# Fitting a nanobody to a putative Se/S carrier domain

A phenylalanine sat on a target helix among positively charged side chains, with three nonpolar nanobody residues resting against it. The target was a putative Se/S carrier protein-like domain-containing protein from Eubacteriales. All structures and binding effects described here were computed, not measured.

Target sequence: MFLEQANKYIVLFFTHSGAVKYRRFLNKNNIDNEMMPVPRRLSSSCGVCISFCYDDISSIITTDIEKIFKELDDSKFEEIYTTN

Starting nanobody: EVQLVESGGGVVQPGGSLRLSCAASGFTLDKGSMYWYRQAAGIERELIAAILFLGKIDYVDSVKGRFTISRDNSENTMYLQMNSLRAEDTGLYYCARSDIAGPIGLDAEDFIDSWGQGTLVTVSS

A model of the two together, with the target as the first chain:
Amino acid sequence: MFLEQANKYIVLFFTHSGAVKYRRFLNKNNIDNEMMPVPRRLSSSCGVCISFCYDDISSIITTDIEKIFKELDDSKFEEIYTTN
Amino acid sequence: EVQLVESGGGVVQPGGSLRLSCAASGFTLDKGSMYWYRQAAGIERELIAAILFLGKIDYVDSVKGRFTISRDNSENTMYLQMNSLRAEDTGLYYCARSDIAGPIGLDAEDFIDSWGQGTLVTVSS
């Protein structure tokens, strides 16, 4: 029996209010998450991000999201989505 | 201001087909997630189909293979093609818009920012 690996994502937003709304959505759906300052290596419009584990990140990308990074090993990030 | 107007409802016999339309104004369809909900008498409104922000489509199991959601960006209109209709499909059908994406398994109803007024579908023999 395989355990599915859930990837850890860091989601960056255009505004603080967008981040708060997204956190409310995650909480409504019982998805554990942490709102925190954006790591120094990443730049963002509003300075806060949300970190959480999920399997199908593409199904929950919203218009408030500026970028999404997949967390690799220690302090490394792969950009997997950016707004155009 | 965002406005959604449904049309295409009517009376149809079981096994028949209908195509619903949702004309949007005040935003472009690819700038948010679009949803179809339905409500039968005495039952809570249920999400049945979604086109998410980046174009991913999802359906509730009870309509998979019978209903097809689509959009035409040039007409700024979303559609729901309903085939093989059953009596259980009778209800008021609403289109809805949100800037929050959510597949069928997640609850996004509290995050809907625009609702249409609904179009009635009656499936009767």

Residues were numbered sequentially along each chain, not by an antibody scheme, which made that phenylalanine F25. The nanobody's CDR3 covered the target helix from K21 to N29 and reached the neighbouring loop, I60 to D64. CDR2 met the same loop, along with target D56, S59 and Y81. Each step modified the working design, meaning the best variant so far.

## 1. F111Y

Binder F111, in CDR3, lay against target R24, F25 and K28, and this mutation added a hydroxyl to its ring. Under F111Y, predicted affinity moved sharply downward.

No reliable pose emerged, so the cause remained uncertain. The hydroxyl may have lacked room or a hydrogen-bond partner. The starting design was retained.

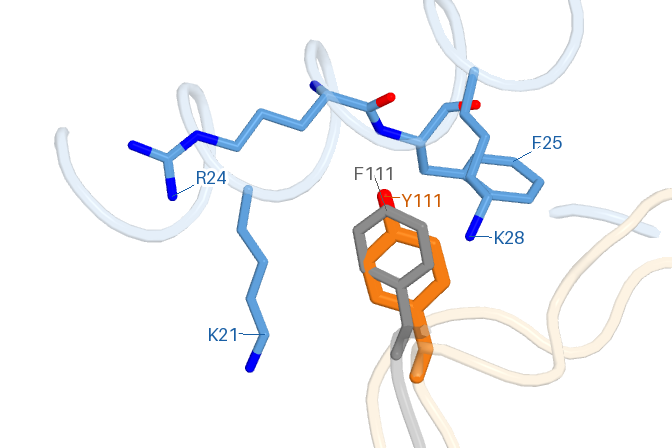
F111Y, with the old side chain in gray, the new one in orange, and target K21, R24, F25 and K28 in blue. Each close-up shows one of several predicted models, with close polar atoms joined by dashes; the description keeps to bonds found in a majority of the models.

## 2. F53L and F111Y

The same tyrosine was paired with a leucine in place of CDR2 residue F53, which touched target I61, T62 and T63. Owing to the two mutations, the modelled complex weakened, and neither was kept.

Again the binder could not be placed with confidence. F111Y was the likelier cause, given its effect alone.

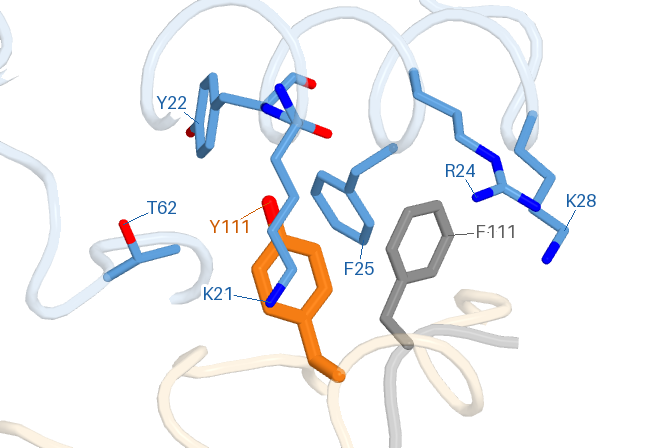
F111Y with target K21, Y22, R24, F25, K28 and T62.

## 3. D99F

Binder D99, in CDR3, formed a salt bridge with target K21 and a backbone hydrogen bond with T63, while lying near the like charge of D64. When D99F was made, predicted binding went down.

The variant gave no trustworthy pose and was set aside. A nonpolar ring removed the charge conflict but probably offered these polar neighbours little in return.

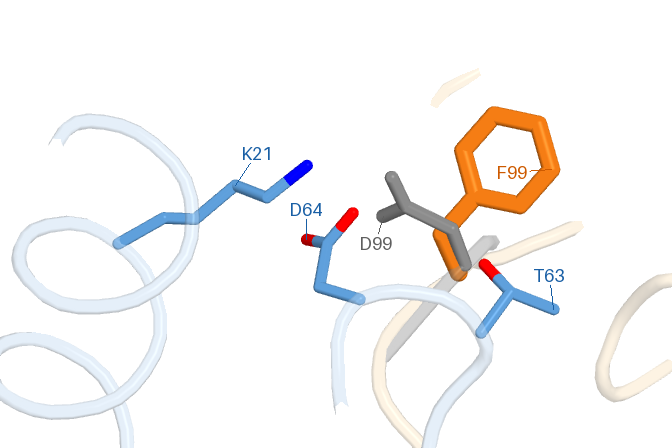
D99F with target K21, T63 and D64.

## 4. D99N

The same aspartate, between target K21 and D64, was next exchanged for its neutral amide. In the predictions, the D99N variant bound more strongly than the working design, and so replaced it.

N99 hydrogen-bonded to target K21, T63 and D64 and rested against T63. Asparagine both donates and accepts hydrogen bonds, so it likely turned D64 from a repelling neighbour into a partner, repaying the lost salt bridge.

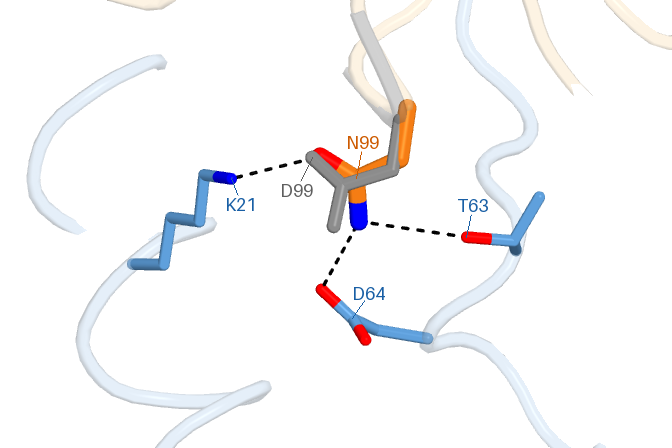
D99N with target K21, T63 and D64.

## 5. F53L

Binder F53, lying across target I61, T62 and T63, was now changed alone. Under F53L, computed affinity hardly moved.

Leucine reached the same three residues, suggesting that this patch needed nonpolar cover more than an aromatic ring. The working design kept F53.

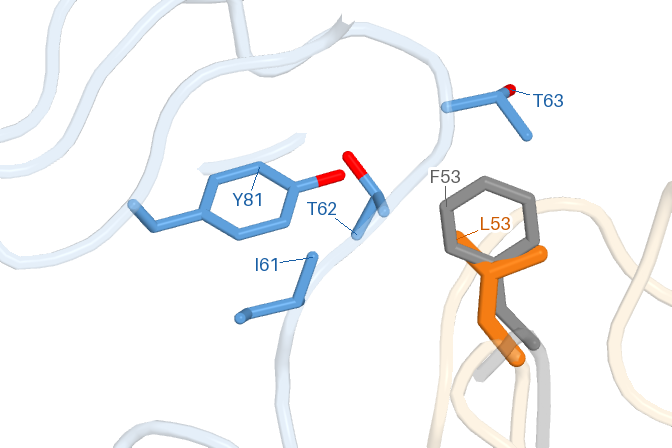
F53L with target I61, T62, T63 and Y81.

## 6. N99E

Glutamate replaced binder N99, the hydrogen-bond partner of target K21, T63 and D64. Owing to N99E, the complex was predicted to weaken greatly.

There was no dependable pose to inspect. Negative charge had presumably returned near D64, now on a longer side chain that may also have fitted poorly. N99 stayed.

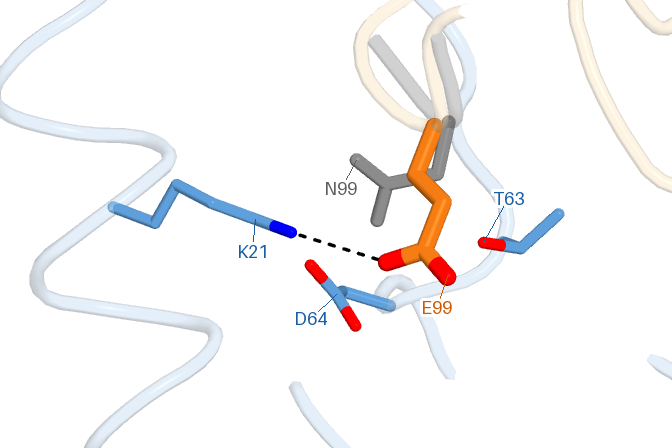
N99E with target K21, T63 and D64.

## 7. I100Y

Binder I100, the next CDR3 residue, leaned on target K21 and F25. With tyrosine in its place, expected binding went down, and the mutation was dropped.

Y100 touched target F25 and T62 but left K21. Other contacts shifted: binder A101 gained a backbone hydrogen bond to target I61, while CDR2 lost some packing and the salt bridge from its K56 to target D56. The larger ring may have displaced the binder.

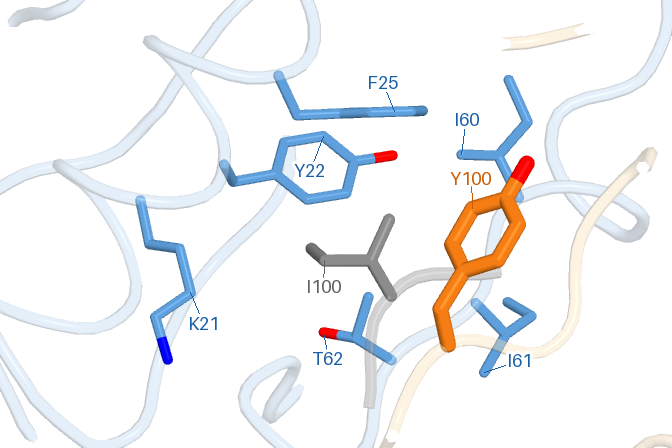
I100Y with target K21, Y22, F25, I60, I61 and T62.

## 8. G102A and D110E

In CDR3, G102 had no consistent target contact, and D110 formed a salt bridge with target K28. Each gained one carbon. The double variant was predicted to bind more strongly than the working design, and both mutations were carried forward alongside N99.

A102 touched target F25, while E110 paired with both R24 and K28 and lay along K28. Either the added methyl or the acid's longer reach could have helped, but neither was tested alone.

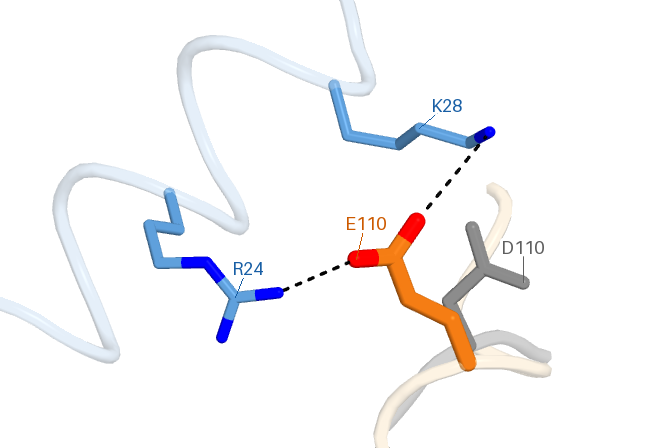
D110E with target R24 and K28.

## 9. I100F

Binder I100, still against target K21 and F25, became phenylalanine. Under I100F, modelled affinity fell steeply, so isoleucine remained.

F100 kept both contacts and added target Y22 and T62, which did not explain the loss. Since this ring had no hydroxyl, bulk or shape was a plausible problem shared with tyrosine.

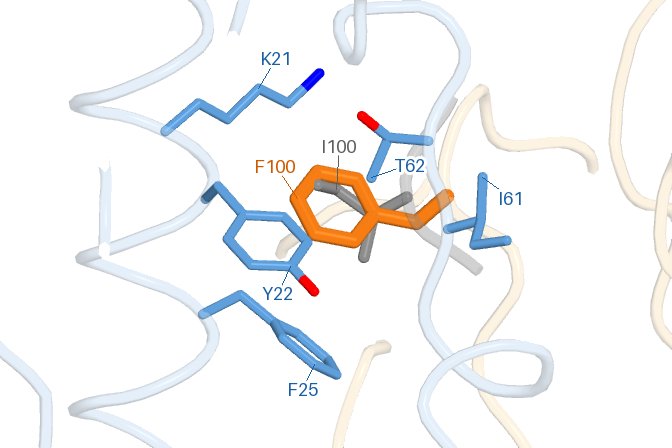
I100F with target K21, Y22, F25, I61 and T62.

## 10. L106Y

Binder L106, in CDR3, rested on target F25 and N29. Owing to L106Y, the computed complex weakened considerably, and leucine was retained.

Y106 preserved those contacts, reached target I60 and hydrogen-bonded to Y54. However, binder L52 and K56 came away from target S59, and binder A101 shifted from I60 to I61. Making room for the ring may have cost more than its contacts returned.

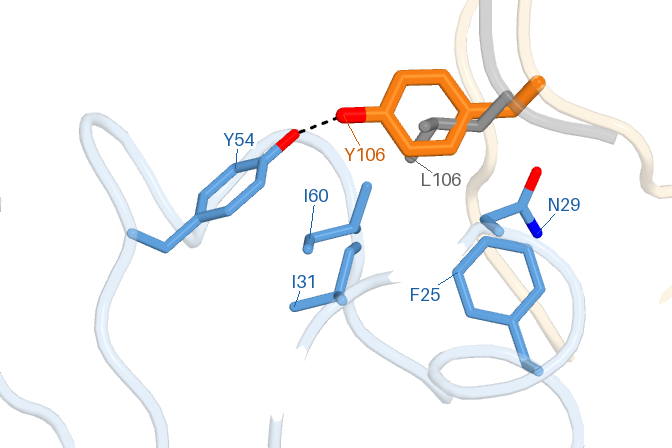
L106Y with target F25, N29, I31, Y54 and I60.

## 11. D107E and F111S

Binder D107 made a backbone hydrogen bond to target N29, and binder F111 now covered K21, R24 and F25. When D107E and F111S were made together, predicted binding went far down. Both were discarded.

E107 kept the hydrogen bond and touched target K28, but S111 made no lasting contact. Loss of the ring was the more obvious explanation, although the pairing left it unproven.

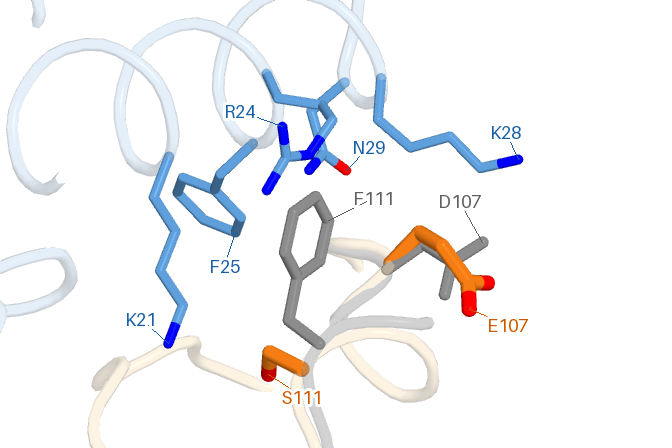
D107E and F111S with target K21, R24, F25, K28 and N29.

## 12. I100W

Tryptophan replaced binder I100 beside target K21 and F25. The I100W variant was expected to bind much less strongly than the working design and was not adopted.

W100 added contacts with target Y22 and T62, but neighbouring binder N99 lost its hydrogen bonds to K21 and D64. All three aromatic replacements thus pointed to a space better suited to a compact side chain.

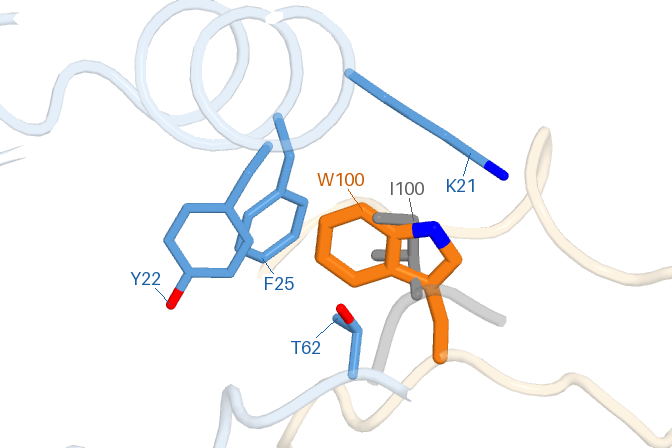
I100W with target K21, Y22, F25 and T62.

## 13. E110D and F111D

Binder E110 bridged target R24 and K28, while binder F111 lay over K21, R24 and F25. Under the change of both to aspartate, predicted affinity moved far downward, leaving the working design unchanged.

Each aspartate formed a salt bridge with target K28, but the R24 bridge and the ring's packing disappeared. Extra negative charge apparently could not replace them, even on this basic helix.

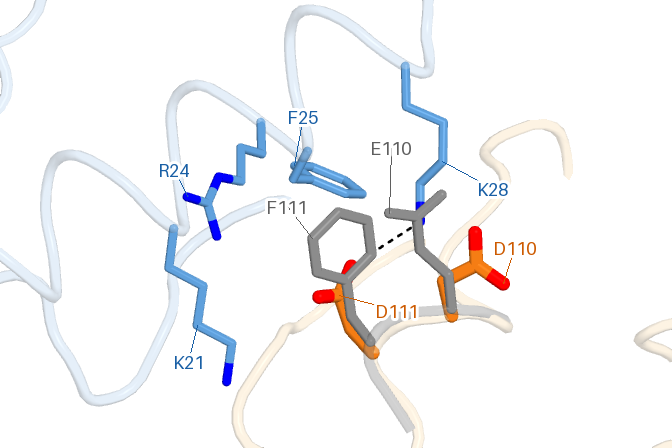
E110D and F111D with target K21, R24, F25 and K28.

## 14. A101E and L106F

In CDR3, A101 touched target I60, and L106 touched F25 and N29. Owing to A101E and L106F together, the modelled complex weakened greatly, and neither was retained.

E101 met target I61 through packing and a backbone hydrogen bond, and F106 additionally reached I31 and I60. Meanwhile CDR2 lost its contacts with target S59 and D56. This resembled the disturbance seen with L106Y, though either mutation could have caused it.

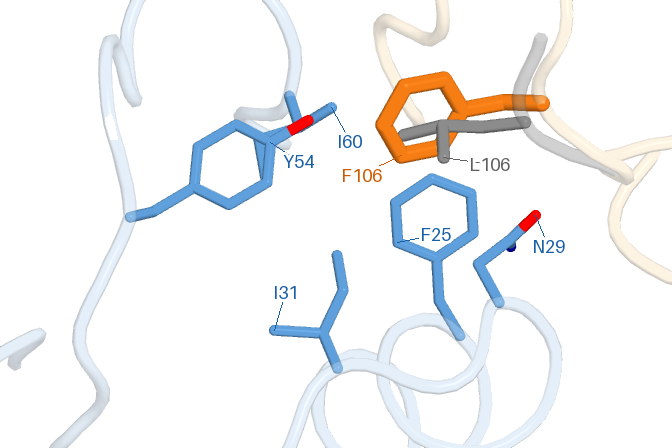
L106F with target F25, N29, I31, Y54 and I60.

## 15. A108M

Binder A108, in CDR3, only grazed target F25. When it was lengthened to methionine, predicted binding stayed about level, and the working design kept alanine.

M108 settled against F25, binder D107 and F111 gained packing with target K28, and binder A101 traded its I60 contact for a backbone hydrogen bond to I61. Binder L52 and K56 lost touch with target S59, perhaps cancelling the gains.

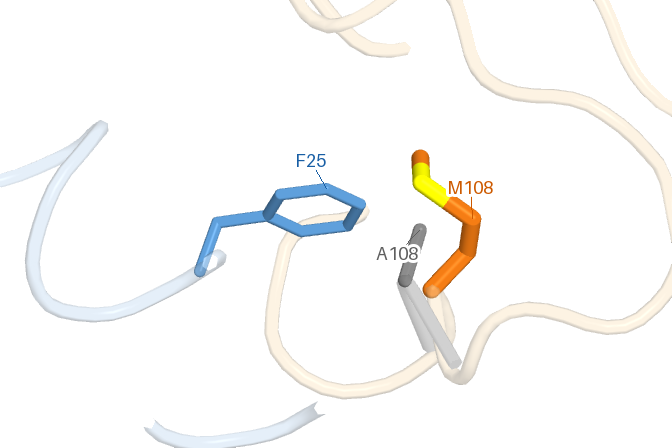
A108M with target F25.

## 16. A108I

The same alanine at the edge of target F25 became isoleucine. According to the prediction, the A108I variant bound more strongly than the working design, and it was carried forward.

I108 lay against F25, with the same gains at target K28 and I61 as methionine. Binder A101 left I60 and binder L106 left F25, but CDR2 held on to S59. The shorter, branched side chain may have filled the gap without unsettling CDR2.

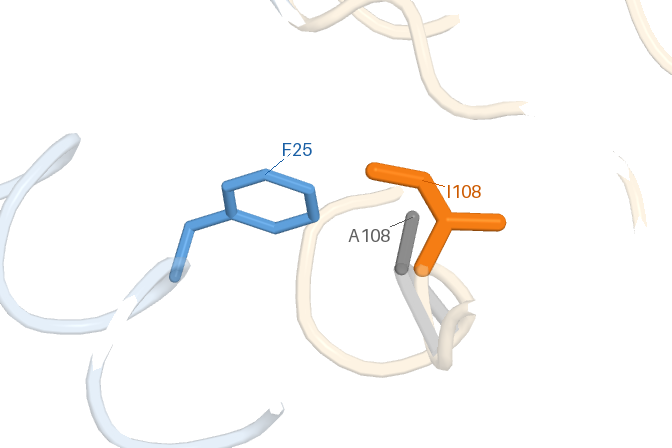
A108I with target F25.

## 17. N99L and I100L

Binder N99 hydrogen-bonded to target K21, T63 and D64, and binder I100 now touched K21, F25 and T62. Under the two leucine mutations, computed affinity moved downward, and both were rejected.

L100 kept isoleucine's partners, whereas L99 made only a backbone hydrogen bond to target T62. Binder A101 also lost its bond to I61. The missing polar network was the likelier cause, though I100L was never isolated.

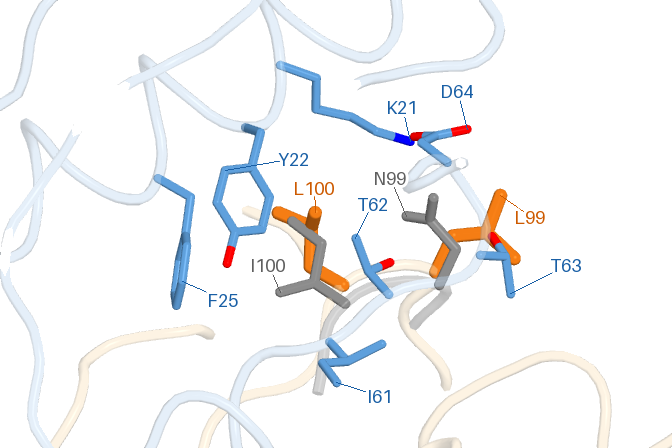
N99L and I100L with target K21, Y22, F25, I61, T62, T63 and D64.

## The final design

The best design carried D99N, G102A, A108I and D110E. Its interface was modelled with confidence, and it was predicted to bind far more strongly than the start.

Final nanobody: EVQLVESGGGVVQPGGSLRLSCAASGFTLDKGSMYWYRQAAGIERELIAAILFLGKIDYVDSVKGRFTISRDNSENTMYLQMNSLRAEDTGLYYCARSNIAAPIGLDIEEFIDSWGQGTLVTVSS

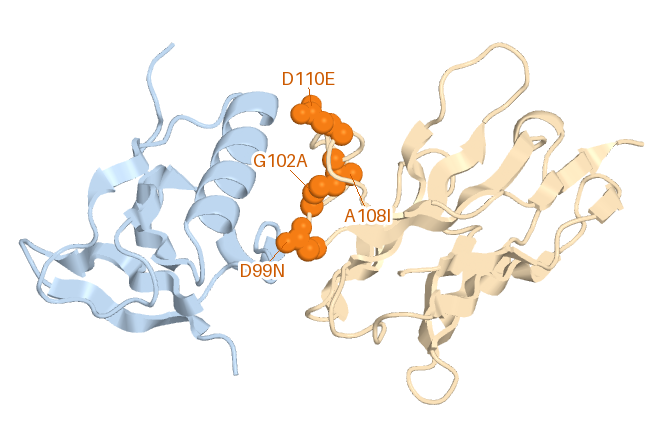
The final complex, with the target in pale blue, the binder in pale orange, and side chains that differ from the start as orange spheres.

## What the target wanted from a binder

The predictions favored nonpolar cover around target F25, supplied by compact binder residues I100, A102 and I108 and the ring of F111. They also favored a small neutral amide at binder position 99, between target K21 and D64. Glutamate at 110 reached both target R24 and K28, although its benefit was not separated from that of A102. In CDR2, phenylalanine or leucine at 53 covered the target loop, while L52 and K56 held the region around target S59 and D56.

The predictions disfavored aromatic rings at binder positions 100 and 106, acidic or bulky nonpolar residues at 99, and polar replacements at 111, with some of that evidence coming from paired mutations. Larger side chains often touched more of the target yet fared worse, so the favored changes were modest ones that left the rest of the interface largely in place.